Q: What is the target, and where does the binder sit on it?

A: It is a nuclear transport factor 2 family protein from Alphaproteobacteria. The binder, a nanobody, is modelled against a mostly helical patch and its neighbouring loops.

Q: The target sequence is: MSDTFNDTSIDEITALLGEYFDGLYDGDLEKFGRVFHPDSRLYSTDGTSITDMSRAQYFELIGGRDSARSQGLKRHDRIVSIHKSGPDTAHAVVNCAIPPRYFTDYLTLMRTSEGWRIISKSYHTDVHE

The starting nanobody is: QVQLVESGGGLVQPGGSLRLSCAASGFTSSNINMGWYRQAPGKQRELVARFFGNGKTYYADSVKGRFTISGDNAKNTVYLQMNSLKPEDTAVYYCNAFSVDRNGFPLEPDYWGQGTQVTVSS

The two are predicted to dock like this:
Amino acid sequence: MSDTFNDTSIDEITALLGEYFDGLYDGDLEKFGRVFHPDSRLYSTDGTSITDMSRAQYFELIGGRDSARSQGLKRHDRIVSIHKSGPDTAHAVVNCAIPPRYFTDYLTLMRTSEGWRIISKSYHTDVHE
Amino acid sequence: QVQLVESGGGLVQPGGSLRLSCAASGFTSSNINMGWYRQAPGKQRELVARFFGNGKTYYADSVKGRFTISGDNAKNTVYLQMNSLKPEDTAVYYCNAFSVDRNGFPLEPDYWGQGTQVTVSS
């Protein structure tokens, strides 16, 4: 019997991304604590300089704002792509939103003994009225 | 002028409990996010717990289930109940506060207390 595909990792990554989407929509730091590695960092730019945040700094931002759920906003979650290299390293591109802000997230994923986690998020924000 | 005054630190045996408090004065905003950082000798300052103005809380993994943060809005005071203390909890604990707009972005730089020492003897 040939087992030439590593589809179980993709299913695990898809489940992780689902929890990421739920965490973002709900503003749920318990979900985010399960999804983001403790050493993760987040990056964005306005085209002039780089803003970077530790996981804790990002969680303070998420915790301090009104969640999309509390505002009754519609979800716009989409997995654009998942690319895996070997058993423990992957990259995902996803879309999500807190209208009128729409995000494209570039996520680096790593698998440790505790499972798949986000180790890096770089993101772009489009504003649509 | 904004001031944060911590109290409740001290020396305790492993397995013991302490309750820290931090009273804020001088803020003109009612939407204040108050919390606790700690710094052990030779380590960087780390977030321990946050009590957000919207009622949410956050805890570092190392203290979840052992520490509880709560607030008293009438007194502009935040409390950190620390149970099941361990030697690795030994640090100077700093109150931290900032105000935010409705989207959770800080309106001005953070304010810091002077710190209160917590020592858990082995």

How should I read what follows?

A: Every structure and binding outcome here is computed, not measured. Each step makes one replacement in the baseline, the best design so far. Numbering runs sequentially along each chain, not by an antibody scheme.

Q: The binder's Phe52, in CDR2, rests against the target's Leu29, Glu60, Gly63 and Gly64. How does isoleucine in place of Phe52 alter the interaction?

A: The predicted interaction is greatly diminished. No reliable pose emerges, but a branched side chain probably covers the exposed glycine backbone less well than a flat ring.

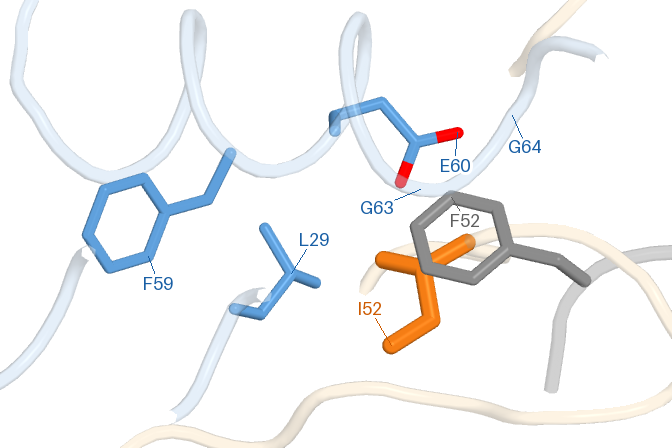
Isoleucine (orange) in place of Phe52 (gray), with target Leu29, Phe59, Glu60, Gly63 and Gly64 (blue). In every panel, a dashed line is a polar contact in that particular model; the text follows the consensus of the predictions, so the two can differ.

Q: In CDR3, Phe98 lies against target Glu60. With histidine in place of Phe98, does the binder attach better?

A: No, it is predicted to attach less well. Its placement is uncertain; histidine, smaller and mostly uncharged, may give up packing without gaining much attraction to the glutamate.

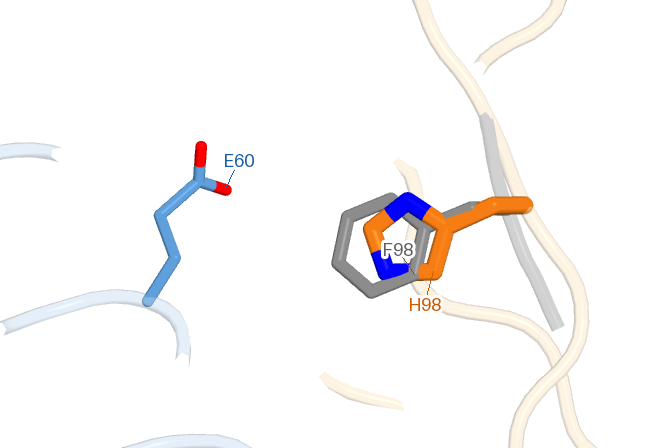
Histidine in place of Phe98, overlaid on the earlier pose beside target Glu60.

Q: How does tyrosine in place of Phe52 look, at that contact with target Leu29, Glu60 and the glycines?

A: Poor; predicted binding deteriorates. There is no dependable pose, though the added hydroxyl may be hard to accommodate.

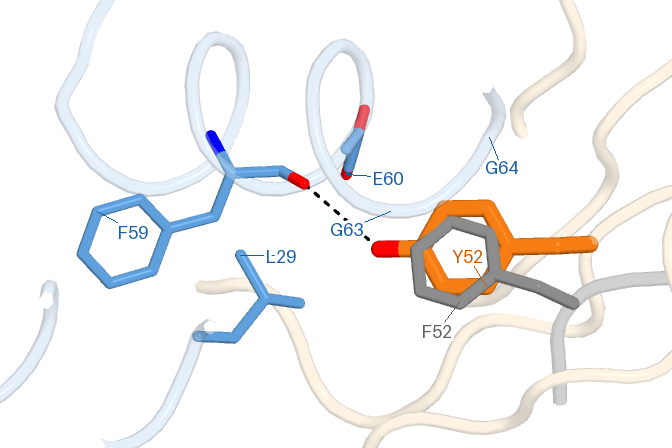
Tyrosine in place of Phe52, with target Leu29, Glu60, Gly63 and Gly64.

Q: Tyr58, in CDR2, touches the target's Leu29 and Phe59. Would binding be better or worse with leucine in place of Tyr58?

A: Better, by prediction, and this becomes the baseline. Leucine keeps both contacts and adds target Glu60, while binder Arg102 gains a backbone-to-backbone hydrogen bond with target Asp66. A compact nonpolar side chain may seat more comfortably on this hydrophobic patch.

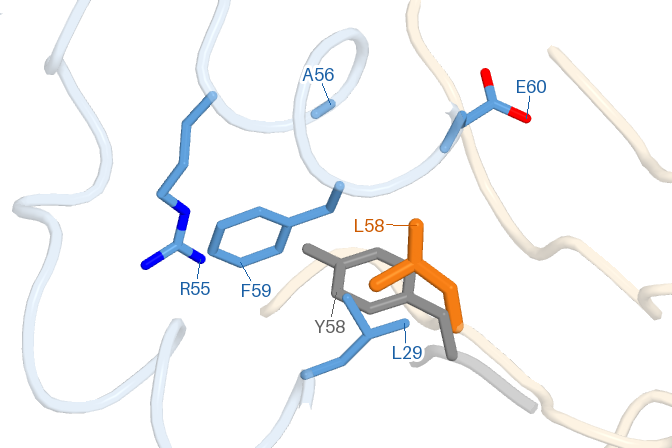
Leucine in place of Tyr58, with target Leu29, Phe59 and Glu60.

Q: With Leu58 carried forward, binder Phe52 touches target Glu60, Gly63 and Gly64. Is tyrosine in place of Phe52 bad news here?

A: Yes, very bad news for expected binding, with no trustworthy pose. Leu58 apparently makes the hydroxyl no more welcome.

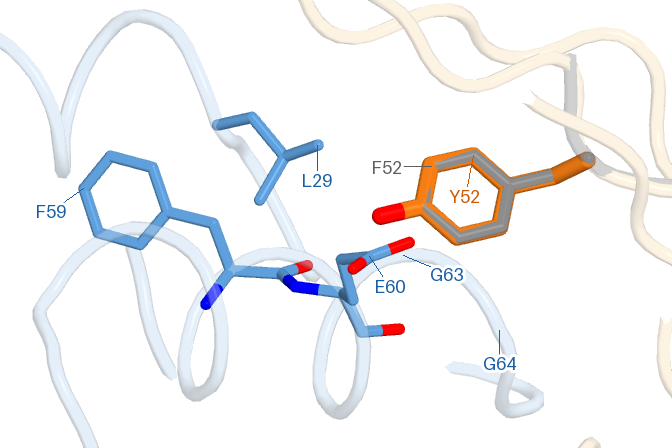
Tyrosine in place of Phe52, overlaid on the earlier pose by target Glu60, Gly63 and Gly64.

Q: Arg50, in CDR2, forms a salt bridge with target Glu60. What does tyrosine in place of Arg50 do to the interaction?

A: It sharply diminishes the computed interaction. The new contacts are unclear, but a neutral ring cannot supply the charge pairing, which likely matters.

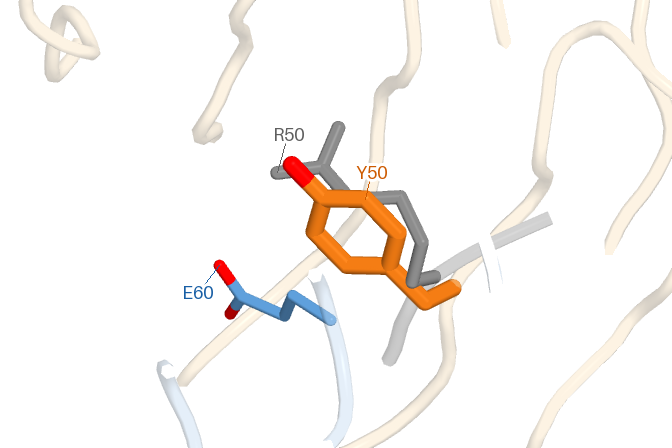
Tyrosine in place of Arg50, with target Glu60.

Q: Asn54, also in CDR2, hydrogen-bonds to the backbone of target Gly63. Does leucine in place of Asn54 improve attachment?

A: No, modelled attachment is far weaker, and the pose is unresolved. Leucine's side chain cannot make that hydrogen bond, a plausible cause.

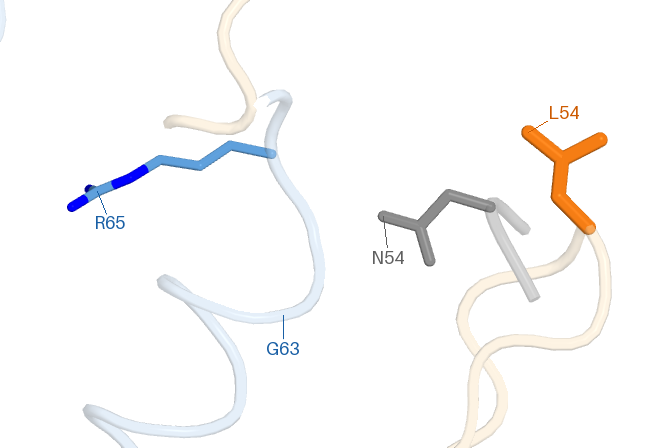
Leucine in place of Asn54, with target Gly63 and Arg65.

Q: How does binding look with glutamine in place of Phe52, the ring over target Glu60, Gly63 and Gly64?

A: Very poor; it falls steeply in the prediction. No convincing pose appears, and a flexible polar chain is presumably a weak substitute for a broad nonpolar face.

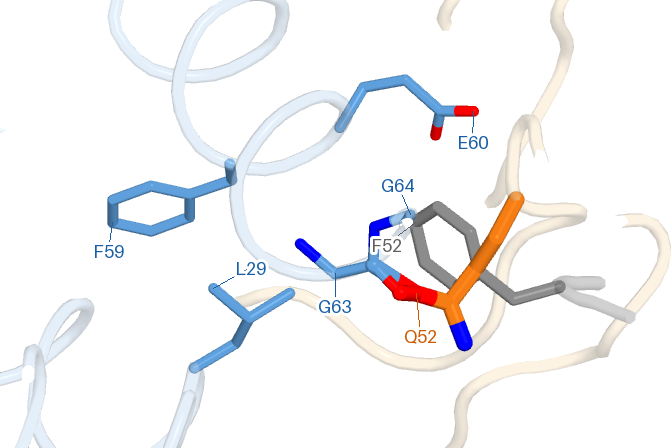
Glutamine in place of Phe52, with target Glu60, Gly63 and Gly64.

Q: Binder Leu58 meets target Leu29, Phe59 and Glu60. Is valine in place of Leu58 better or worse?

A: Much worse, as computed. The binder cannot be placed reliably; valine may be too short to reach the patch.

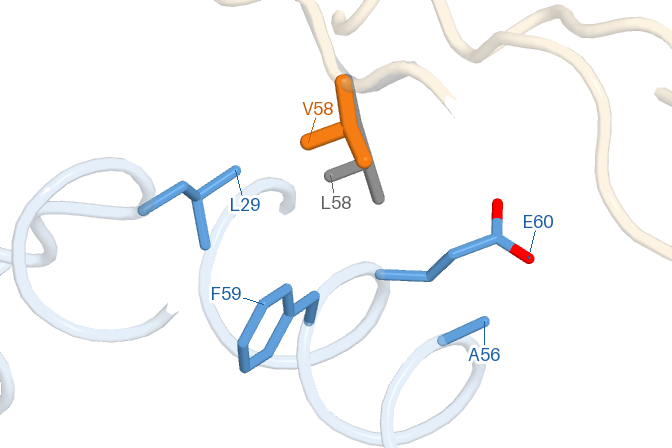
Valine in place of Leu58, overlaid on the earlier pose by target Leu29, Phe59 and Glu60.

Q: In this baseline, Phe98 only grazes target Glu60. Is lysine in place of Phe98 bad news?

A: No, it is good news for predicted binding, and Lys98 joins Leu58 in the baseline. Lysine forms a salt bridge with Glu60, probably a better use of the position than a loosely touching ring. Binder Arg50 now also presses against Glu60, and binder Asn103 gains hydrogen bonds with target Arg65 and Arg101, though binder Leu47 loses contact with target Ala56.

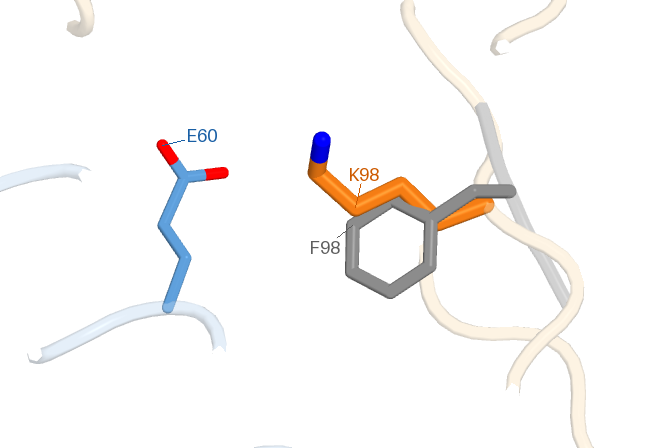
Lysine in place of Phe98, with target Glu60.

Q: Binder Phe52 now contacts target Leu29, Glu60, Gly63 and Gly64. How does tyrosine in place of Phe52 affect this baseline?

A: The modelled interaction is greatly diminished. Tyrosine stays on the glycines and hydrogen-bonds to the Glu60 backbone, but the pose shifts. Binder Lys56 loses its bond to target Gly27, binder Leu58 leaves Leu29, and binder Asn54 switches from Gly63 to Gly64. New CDR3 contacts with target Arg65 and Gln71 seem not to repay the disturbance to CDR2.

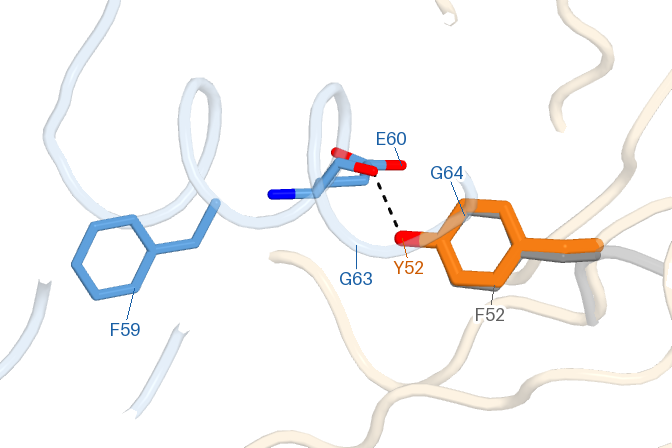
Tyrosine in place of Phe52, with the old binder overlaid on the new pose by target Glu60, Gly63 and Gly64.

Q: At those same four contacts, does tryptophan in place of Phe52 make the binder attach better?

A: No, it is expected to attach far less well. Tryptophan touches target Glu60 and both glycines but misses Leu29. Despite some new contacts elsewhere, binder Arg50 and Lys98 both lose their salt bridges, suggesting that the larger ring upsets the arrangement around Glu60.

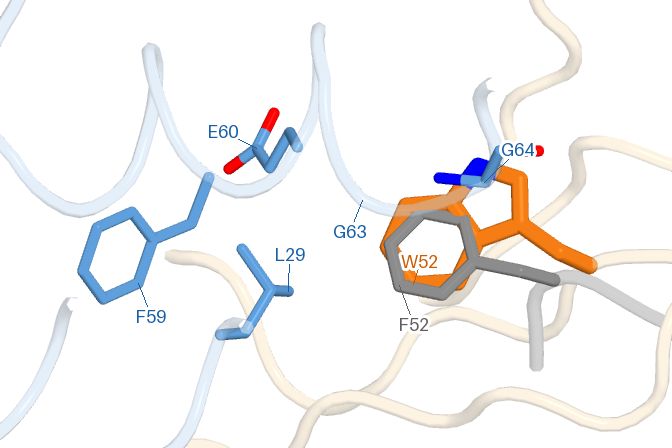
Tryptophan in place of Phe52, with target Leu29, Glu60, Gly63 and Gly64.

Q: Binder Arg50 both leans on target Glu60 and pairs with its charge. How does lysine in place of Arg50 look?

A: Poor; computed binding declines. Lysine keeps both contacts, but binder Lys98 loses its salt bridge and binder Asn103 its bond to target Arg65. Arginine's shape may therefore matter alongside its charge.

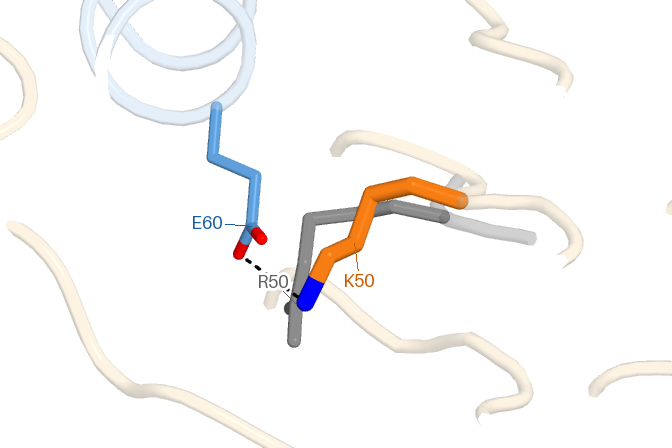
Lysine in place of Arg50, with target Glu60.

Q: Gly104, in CDR3, lightly brushes target Leu61, Gly64 and Arg65. Would serine in place of Gly104 bind better or worse?

A: Far worse, according to the prediction, with no settled pose. The loop may need glycine's small size or backbone freedom.

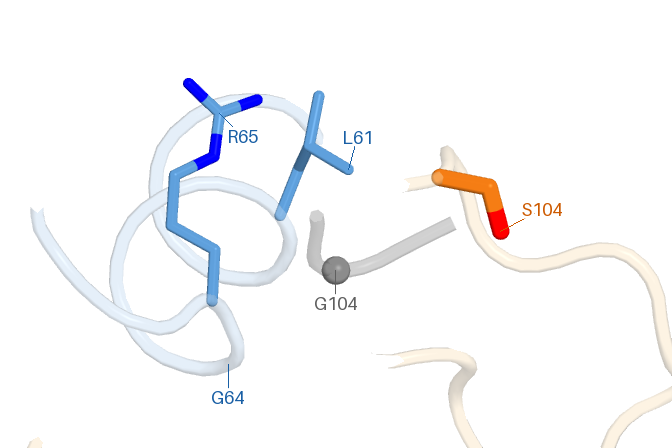
Serine in place of Gly104, overlaid on the earlier pose by target Leu61, Gly64 and Arg65.

Q: Asn31, in CDR1, only just reaches target Gly64. Is serine in place of Asn31 bad news?

A: Yes, predicted binding suffers badly. Serine makes no lasting target contact, binder Phe52 leaves target Leu29, and binder Asn103 loses its bond to target Arg101. The effect may be indirect, since the faint original contact does not explain its size.

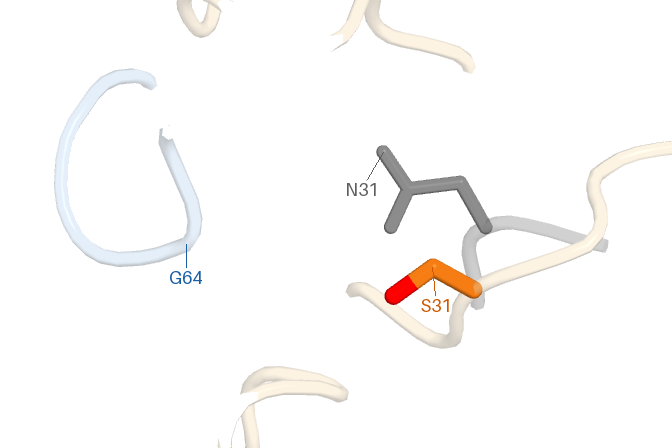
Serine in place of Asn31, with target Gly64.

Q: With Leu58 and Lys98 in the binder, how does isoleucine in place of Phe52, against target Leu29, Glu60 and the glycines, change the interaction?

A: Again the predicted interaction is greatly diminished, without a credible pose. The preference for a flat ring appears to persist.

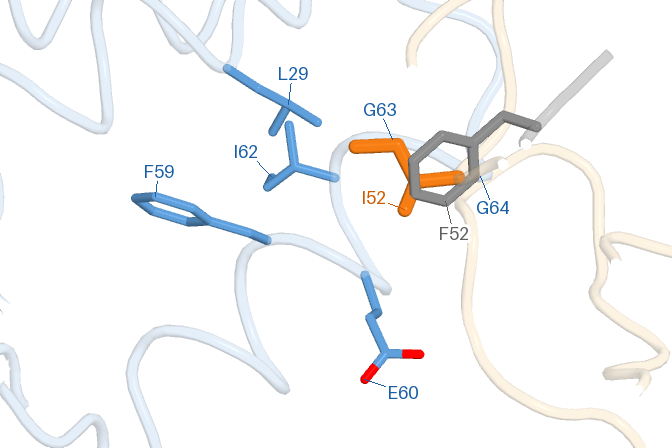
Isoleucine in place of Phe52, overlaid on the earlier pose by target Leu29, Glu60, Gly63 and Gly64.

Q: Val100, in CDR3, skims target Gly64. Is attachment better with alanine in place of Val100?

A: No, it is computed to be far weaker. Alanine has no consistent target contact, and binder Asn103 and Phe105 lose their hydrogen bond to target Arg101 and contact with target Leu61, respectively. Valine may brace the loop.

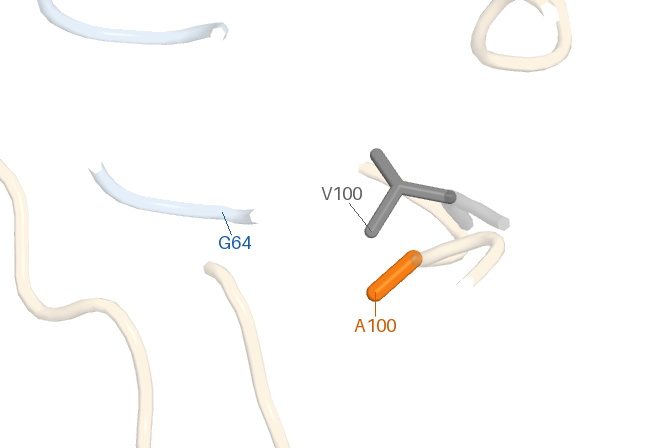
Alanine in place of Val100, with target Gly64.

Q: Which design comes out best overall?

A: The one with leucine in place of Tyr58 and lysine in place of Phe98. Its predicted binding is far better than the starting design's, though confidence in the interface is only moderate.

Its sequence is: QVQLVESGGGLVQPGGSLRLSCAASGFTSSNINMGWYRQAPGKQRELVARFFGNGKTLYADSVKGRFTISGDNAKNTVYLQMNSLKPEDTAVYYCNAKSVDRNGFPLEPDYWGQGTQVTVSS

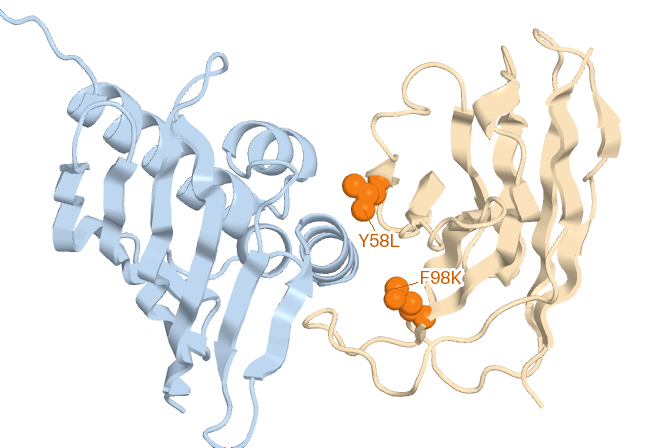
The final complex, with the target pale blue, the binder pale orange and the changed side chains as orange spheres.

Q: What does this target want from a binder?

A: The predictions favor positive charge around target Glu60, from binder Arg50 and Lys98, supported by framework Tyr37 and Leu47. In CDR2, they favor phenylalanine at 52 over the target's glycines, leucine at 58 on target Leu29 and Phe59, and Asn54 bonding to the target backbone. In CDR3, Arg102, Asn103 and Phe105 reach target Asp66, Arg101 and Leu61 respectively, although no step tests them directly.

They disfavor branched, polar or larger side chains at binder position 52, tyrosine or lysine at 50, leucine at 54, valine at 58 and histidine at 98. They also favor keeping the binder's Asn31, Val100 and Gly104, which hardly touch the target but may hold the contacting loops in shape.